# Designing a nanobody against the dinitrogenase iron-molybdenum cofactor protein

The target is the dinitrogenase iron-molybdenum cofactor protein from Candidatus Altarchaeota, or possibly one domain of it.

Target sequence: MKIVVSTTNGGLEDSVCPVFGRCQRHTVIECSENEIKDTYVEDNPGFAAGGGAGIRAAQFIIDKQVDAVISGNFGPNAAAVLTQAGVKMILYQGLVKDAVEKYLDGKLNSVDAPTVDDHFGRGRHGFGGRRGQTSWR

Starting nanobody (VHH), numbered sequentially along the chain: EVQLQASGGGLVQAGGSLRLSCAASRSIRGVLILGWYRQAPGKQRELVASILSRGRTFYPDSVKGRFAISRDNAENTVYLQMNSLKPEDTAVYYCNTINRDLEVFWGQGTQVTVSS

Co-folded model of the target and the binder:
Amino acid sequence: MKIVVSTTNGGLEDSVCPVFGRCQRHTVIECSENEIKDTYVEDNPGFAAGGGAGIRAAQFIIDKQVDAVISGNFGPNAAAVLTQAGVKMILYQGLVKDAVEKYLDGKLNSVDAPTVDDHFGRGRHGFGGRRGQTSWR
Amino acid sequence: EVQLQASGGGLVQAGGSLRLSCAASRSIRGVLILGWYRQAPGKQRELVASILSRGRTFYPDSVKGRFAISRDNAENTVYLQMNSLKPEDTAVYYCNTINRDLEVFWGQGTQVTVSS
């Protein structure tokens, strides 16, 4: 199982960052049998992004095949993408170590993303009013 | 830009099976996520299956073990195999794609009706 925690500097002794999209670094935690097996830190590609920080961070999560993300908050677009990818999203404030231990103990619940509506996917093309971008039969 | 055409809906008896298809106008090999959603009358649209670019699949508990998403990259088509159908599965079903620029494209819905 692979868990990512939003962090500034990274590591188990760091605190969970209040934002997912623009946190400086991801702390990656690999778990087996409800135990931490490995911990390492990677830069968050969303940190210095212009627009779409949450989107770039979510793409990183999906490409790394992460099972759960722990952060202080998730933007609605990132939340929608992570939900479709089946990635659990956990809100937490406090130490990374405490968050991970509570999650592995089953003491933290994943949050639900907002339901998708006709605005999910409109930002790039401006095809307002339709449920799909341009697609019909 | 991607056009999606969903098909295969219809009327089926409870306990039956149905296979939905979603044909894409462009290659689906490079997309980040492919998904199926459903929307029943008076309810919000909900995810029922997804498949990621590297092949990992996801199903919510309500359909896990009964539904299977698959893809055929050569035919640019995504499928949803629905087995052991229940009246609660009655909904309009929609497919979508999310590309690596995180643009989202939706298909038109196809009606699935499961009679008791």
């Amino acid at each position: 199982m692979k868990i990512v925690v939003s962090t500034t500097n990274g590591g188990l002794e760091d605190s969970v960052c209040p934002v997912f999209g623009r946190c400086q670094r991801h702390t990656v935690i690999e778990c087996s049998e409800n135990e931490i097996k490995d911990t390492y830190v990677e830069d968050n590609p969303g940190f210095a992004a212009g627009g779409g920080a949450g989107i770039r961070a979510a793409q990183f999560i999906i490409d790394k095949q992460v099972d759960a993300v722990i952060s202080g908050n998730f933007g609605p677009n990132a939340a929608a993408v992570l939900t479709q990818a089946g990635v659990k999203m956990i809100l937490y404030q406090g130490l990374v170590k405490d968050a991970v231990e509570k999650y592995l103990d089953g003491k933290l619940n994943s949050v639900d993303a907002p339901t998708v509506d006709d605005h999910f996917g409109r930002g790039r093309h401006g095809f307002g009013g339709r449920r799909g971008q341009t697609s019909w039969r | 830009e991607v056009q999606l055409q969903a098909s295969g809906g219809g009327l089926v008896q409870a306990g039956g099976s149905l296979r939905l298809s979603c044909a894409a106008s462009r290659s689906i090999r490079g997309v980040l996520i492919l998904g199926w959603y459903r929307q029943a009358p008076g309810k919000q649209r909900e995810l029922v299956a997804s498949i990621l670019s590297r092949g990992r699949t996801f199903y919510p508990d309500s359909v896990k073990g009964r539904f299977a998403i698959s893809r055929d990259n050569a035919e640019n088509t995504v499928y949803l195999q629905m087995n052991s159908l229940k009246p609660e599965d009655t909904a309009v079903y929609y497919c979508n794609t999310i590309n690596r620029d995180l643009e989202v494209f939706w298909g038109q819905g196809t009606q699935v009706t499961v009679s008791s």

All structures and binding outcomes here are computed predictions, not measurements.

## Trial 1: Ile98Leu + Phe105Trp

Ile98Leu + Phe105Trp changes two residues in the binder's CDR3 loop, and predicted affinity decreases. Ile98 lies against target Gln84 and Phe120, whereas the differently branched leucine meets Val81 and Trp136. At binder position 105, the larger ring trades target His125 for Gly123 and Arg124. Both changes are chemically conservative, yet the nanobody shifts on the target. Their effects cannot be separated, and neither is kept.

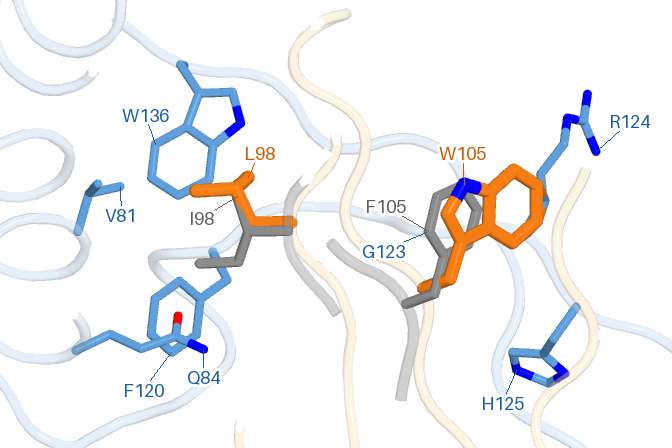
Ile98Leu + Phe105Trp, with old side chains in gray, new ones in orange and target residues, including Val81, Gln84, Phe120, Arg124, His125 and Trp136, in blue. The close-ups each come from a single predicted structure, whose polar contacts are dashed; the discussion ignores those that don't recur across predictions.

## Trial 2: Leu102Tyr

With Leu102Tyr in CDR3, predicted binding is stronger than for the starting design. Leucine touches target Ile55. Tyrosine keeps that contact, hydrogen-bonds to the Ile55 backbone and reaches target Arg56, while its own backbone bonds to that of target Arg122. As the binder resettles, its framework residues Tyr37 and Trp106 meet target Thr115, although its Gln44 loses a hydrogen bond there. A larger side chain that can both pack and hydrogen-bond probably suits this site. The change is carried forward.

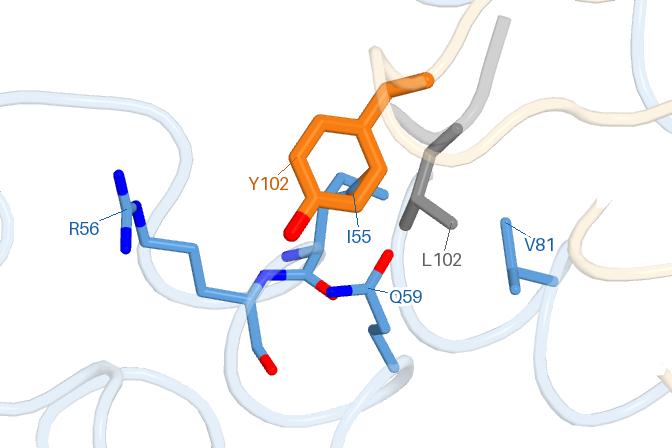
Leu102Tyr beside target Ile55, Arg56, Gln59 and Val81.

## Trial 3: Tyr102Asp

Tyr102Asp alters the same position, and predicted affinity is far lower than for the best design so far. The variant cannot be placed reliably on the target, so its contacts are unknown. A short, charged aspartate is probably a poor substitute for a ring resting on the target's nonpolar Ile55. Tyr102 stays.

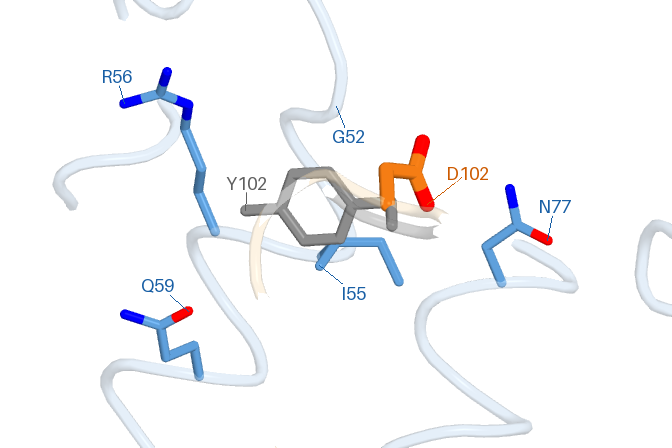
Tyr102Asp with target Gly52, Ile55, Arg56, Gln59 and Asn77.

## Trial 4: Val104Thr

After Val104Thr, also in CDR3, the modelled interaction gets much weaker. Valine sits against target Phe120, while the threonine variant has no dependable bound arrangement. The two side chains have nearly the same shape, but threonine replaces a methyl with a hydroxyl. This suggests that polarity is the problem, since a hydroxyl is costly to remove from water without a good hydrogen-bond partner. Valine is retained.

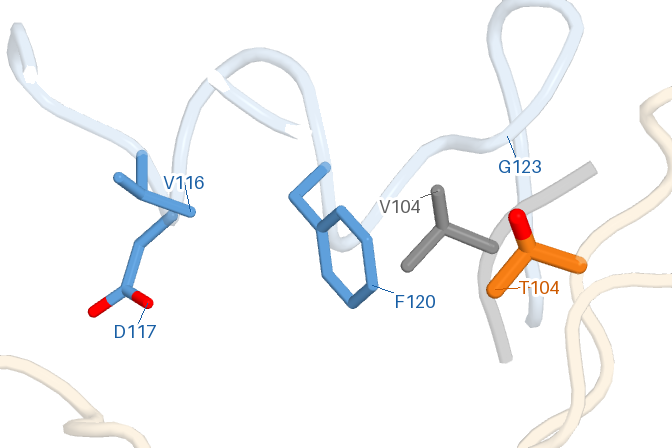
Val104Thr near target Val116, Asp117, Phe120 and Gly123.

## Trial 5: Ser53Arg

Ser53Arg in CDR2 reduces predicted binding. Serine's hydrogen bond to target Asp63 becomes a salt bridge, but binder Arg100 loses its own salt bridge to that aspartate. The two arginines appear to compete for one carboxylate, so the new ion pair merely displaces an existing one. The change is dropped.

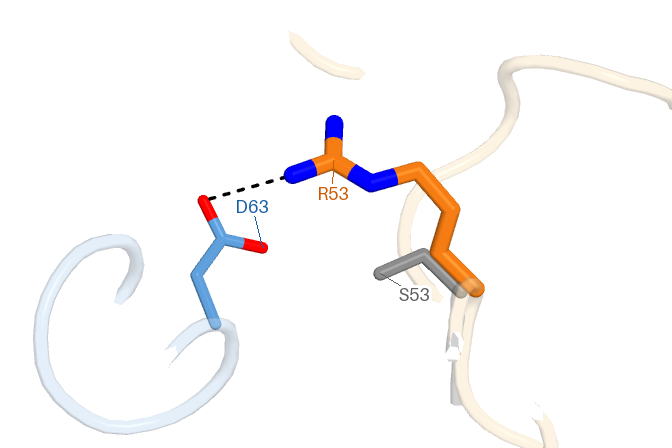
Ser53Arg next to target Asp63.

## Trial 6: Val104Arg

Val104Arg puts a long, charged side chain into CDR3, and predicted affinity decreases sharply. Arginine hydrogen-bonds to target Gln84 but gives up valine's contact with Phe120. The binder also moves, separating its Tyr37 and Trp106 from target Thr115 and its Glu103 from target Arg122. Together with the threonine result, this points to a need for nonpolar packing at position 104, which remains valine.

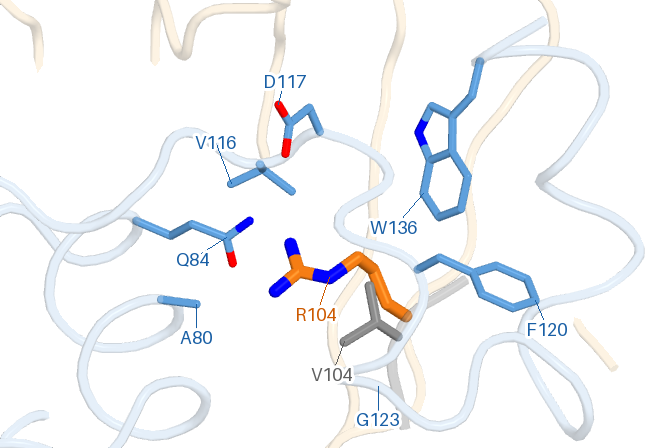
Val104Arg among target residues including Gln84, Val116, Phe120 and Trp136.

## Trial 7: Ile33Leu + Leu52Ile

Ile33Leu + Leu52Ile swaps isomers in CDR1 and CDR2, respectively, and predicted affinity increases. Binder residue 33 keeps target Val81, Gln84 and Ala85 but leaves Ile62. Binder residue 52 stays on target Ile62 and exchanges Ala85 for Gln65. In the adjusted complex, binder Phe58 picks up Ala85, while binder Arg56 loses its hydrogen bond to the backbone of target Val66.

Size and hydrophobicity hardly change, so a better fit of shapes is the likely explanation. Neither change can be credited alone, and both join Tyr102 in the best design so far.

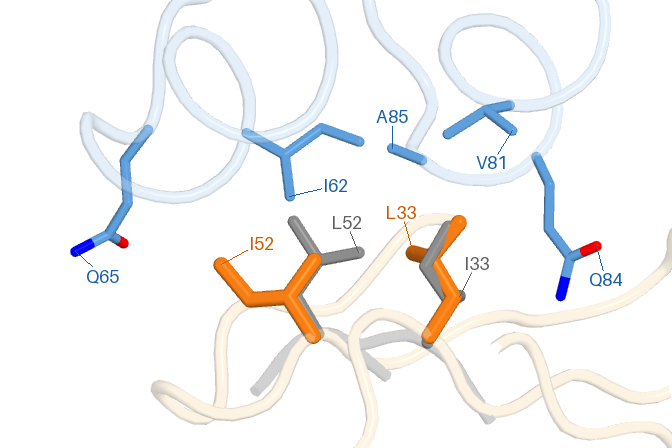
Ile33Leu + Leu52Ile with target Ile62, Gln65, Val81, Gln84 and Ala85.

## Trial 8: Arg56Ser

With Arg56Ser in the binder's CDR2, predicted binding is much weaker. The arginine lies along target Gln65, hydrogen-bonds to its backbone and forms a salt bridge with target Asp67. No trustworthy complex emerges for the variant, but serine lacks both the reach and the charge for this role, which plausibly explains the loss. The binder keeps Arg56.

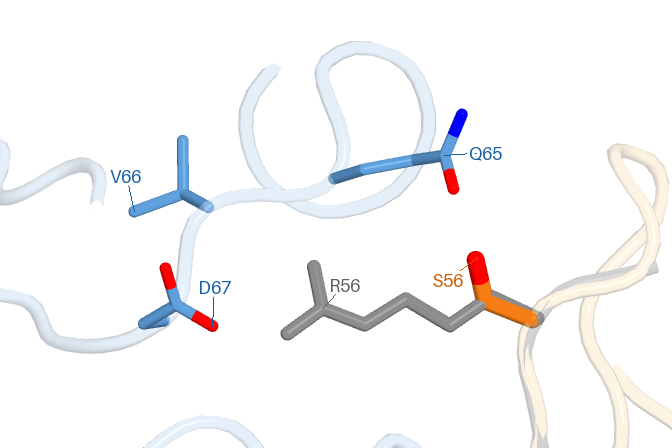
Arg56Ser, with the variant superimposed on the earlier design's pose, beside target Gln65, Val66 and Asp67.

## Trial 9: Arg54Phe + Arg56Lys

Arg54Phe + Arg56Lys replaces two CDR2 arginines, and predicted binding is greatly reduced. Binder Arg54 donates a hydrogen bond to the backbone of target Asp63, whereas phenylalanine only rests against that residue. Lys56 preserves the salt bridge to target Asp67 but loses both the packing and the backbone hydrogen bond at Gln65. The nanobody shifts, and its Ile52 also leaves Gln65.

Arginine's ability to bond to backbone carbonyls may matter here in addition to its charge, though the loss cannot be assigned to either change. Both are discarded.

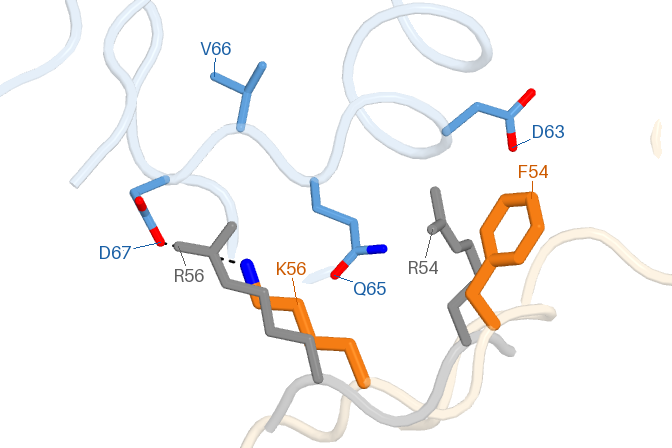
Arg54Phe + Arg56Lys with target Asp63, Gln65, Val66 and Asp67.

## Trial 10: Tyr102Leu

Tyr102Leu restores the starting residue at this CDR3 position, and predicted affinity is lower. In the best design so far, the tyrosine now lies against target Ile55, Asn77 and Val81. Leucine holds the two nonpolar partners but misses Asn77, and binder Trp106 slips away from target Thr115. The preference for tyrosine thus holds in two backgrounds. Leucine costs less than aspartate did, suggesting that nonpolar packing is the basic need and that tyrosine's reach adds to it. Tyr102 is kept.

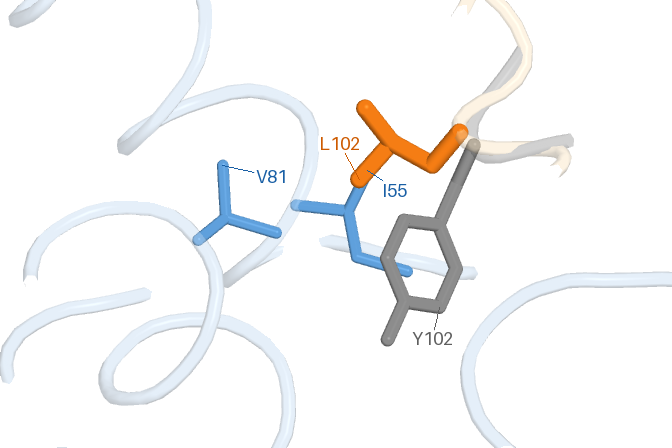
Tyr102Leu, with the old binder superimposed on the new pose, beside target Ile55 and Val81.

## Trial 11: Arg100Tyr + Tyr102Leu

When Arg100Tyr + Tyr102Leu is made in CDR3, the modelled interaction gets far weaker. Binder Arg100 forms a salt bridge with target Asp63, lies against Gln59 and hydrogen-bonds to that glutamine through its own backbone. Tyr100 touches both residues and hydrogen-bonds to Asp63, but the ion pair and the backbone bond are gone. In the shifted complex, Leu102 contacts target Ile55, Gln59 and Trp136, and framework contacts with target Thr115 are lost.

Tyr102Leu alone costs less, so replacing Arg100 probably adds to the damage, perhaps by removing the charge opposite Asp63. Neither change is adopted.

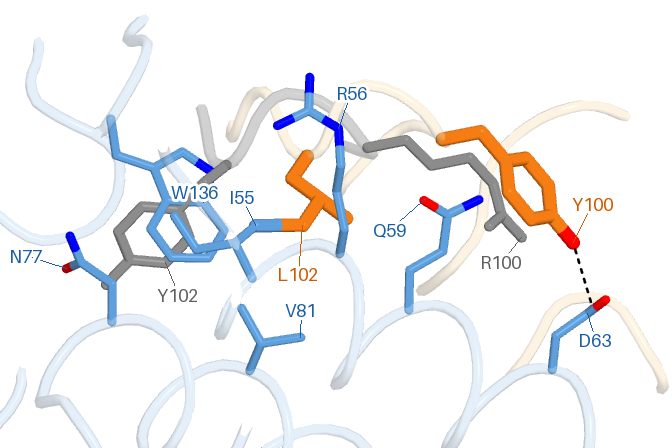
Arg100Tyr + Tyr102Leu among target residues including Ile55, Gln59, Asp63, Asn77 and Trp136.

## Trial 12: Gly35Arg

Gly35Arg, at the end of CDR1, causes a large decrease in predicted affinity. Glycine only grazes target Gln84, and the arginine variant finds no convincing placement. Binder Tyr37, Ser50 and Asn96 already gather around that glutamine, so there may be no room for a long, charged side chain. Glycine stays.

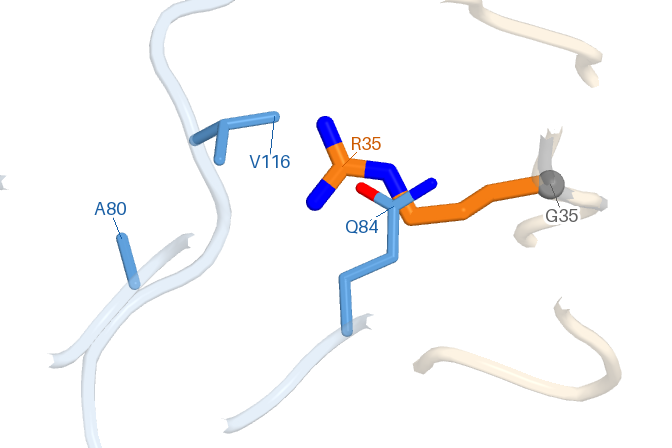
Gly35Arg, with the variant overlaid on the earlier design's pose, near target Ala80, Gln84 and Val116.

## Trial 13: Leu34His

Leu34His changes the neighbouring CDR1 residue, and predicted binding is improved. Leucine and histidine alike make only marginal contact with target Gln84. The binder shifts, losing contacts between its Leu33 and target Val81, its Arg45 and target Thr115, and its Phe58 and target Ala85. These contacts do not explain the gain, although an indirect effect on loop shape is possible. His34 becomes part of the best design so far.

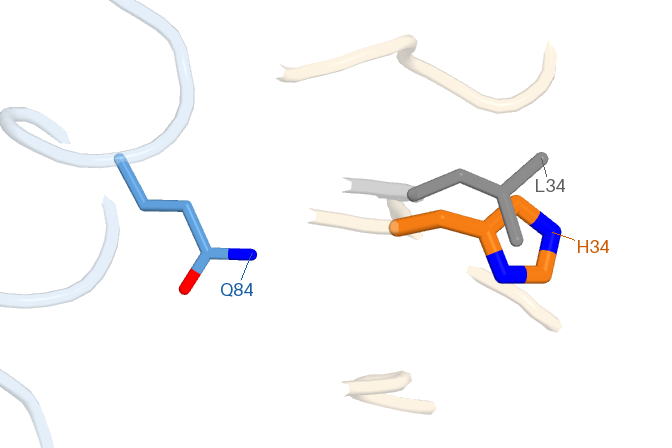
Leu34His with target Gln84.

## Trial 14: Ile98Asp

With Ile98Asp in CDR3, predicted affinity is much lower. By this stage Ile98 only brushes target Val81 and Gln84, yet the aspartate variant yields no reliable complex. The direct contacts seem too slight to account for this. A charge may be poorly tolerated in a partly sheltered position, or isoleucine may help support the loop. The change is not kept.

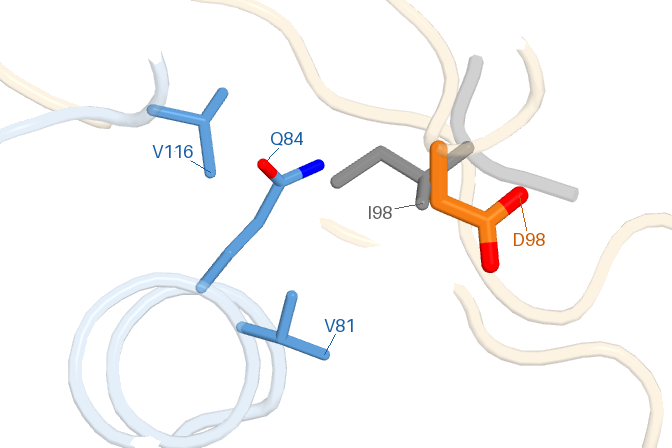
Ile98Asp, with the variant placed on the earlier design's pose, near target Val81, Gln84 and Val116.

## Trial 15: Ile98Ala

Ile98Ala shortens the same side chain without adding charge, and predicted binding is far weaker. Isoleucine's light contacts give way to no lasting contact at all. As the nanobody repositions, its Ile52 leaves target Gln65 and its Tyr102 meets target Trp136. Charge therefore cannot be the only issue at position 98. Isoleucine's bulk and shape may hold CDR3 in place, which is also compatible with the loss in trial 1, where leucine arrived with a second change. Ile98 is retained.

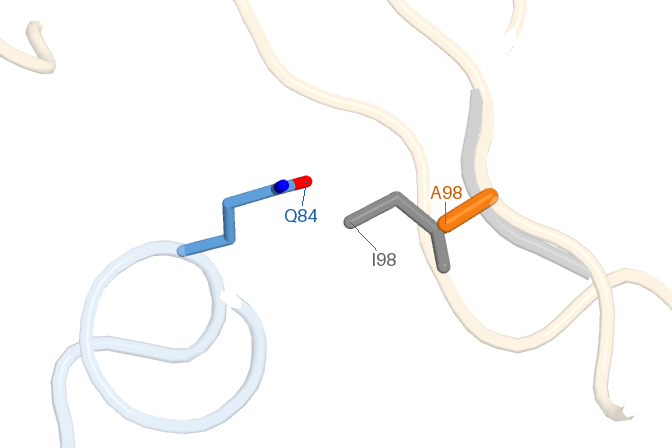
Ile98Ala, with the old binder overlaid on the new pose, beside target Gln84.

## The final design: Ile33Leu + Leu34His + Leu52Ile + Leu102Tyr

The best design overall is the one from trial 13. Its predicted affinity is much higher than that of the starting nanobody, and its interface is modelled with confidence.

Final sequence: EVQLQASGGGLVQAGGSLRLSCAASRSIRGVLLHGWYRQAPGKQRELVASIISRGRTFYPDSVKGRFAISRDNAENTVYLQMNSLKPEDTAVYYCNTINRDYEVFWGQGTQVTVSS

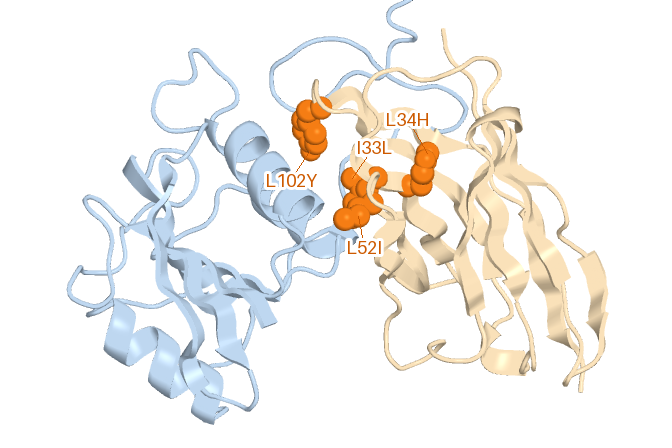
The whole final complex, with the target in pale blue, the binder in pale orange and the side chains that differ from the start as orange spheres.

## What this target wants from a binder

The predictions favor a binder that surrounds target Gln84 with hydrogen bonds from Tyr37, Ser50 and Asn96, and with nonpolar packing from Leu33 and Leu47. Binder Leu32 and Ile52 cover target Ile62, while Phe58 meets target Gly86 and Trp106 meets target Val116 and Asp117. Of these positions, only 33 and 52 were varied, and leucine and isoleucine there are favored as a pair.

Along the target's stretch from Asp63 to Asp67, the predictions favor arginines at binder positions 54, 56 and 100, which between them supply salt bridges and backbone hydrogen bonds. In CDR3 they also favor tyrosine at 102, which spans target Ile55 and Val81 and hydrogen-bonds to Asn77 in the final model, and the branched, nonpolar Ile98 and Val104. Binder His34 and Gly35 are preferred over the alternatives tried, despite little direct contact.

For predicted affinity, the changes to avoid are polar or charged replacements at 104, aspartate at 98 or 102, a shortened side chain at 56 or 98, and arginine at 35 or 53. A new hydrogen bond or salt bridge should always be weighed against the contacts it displaces.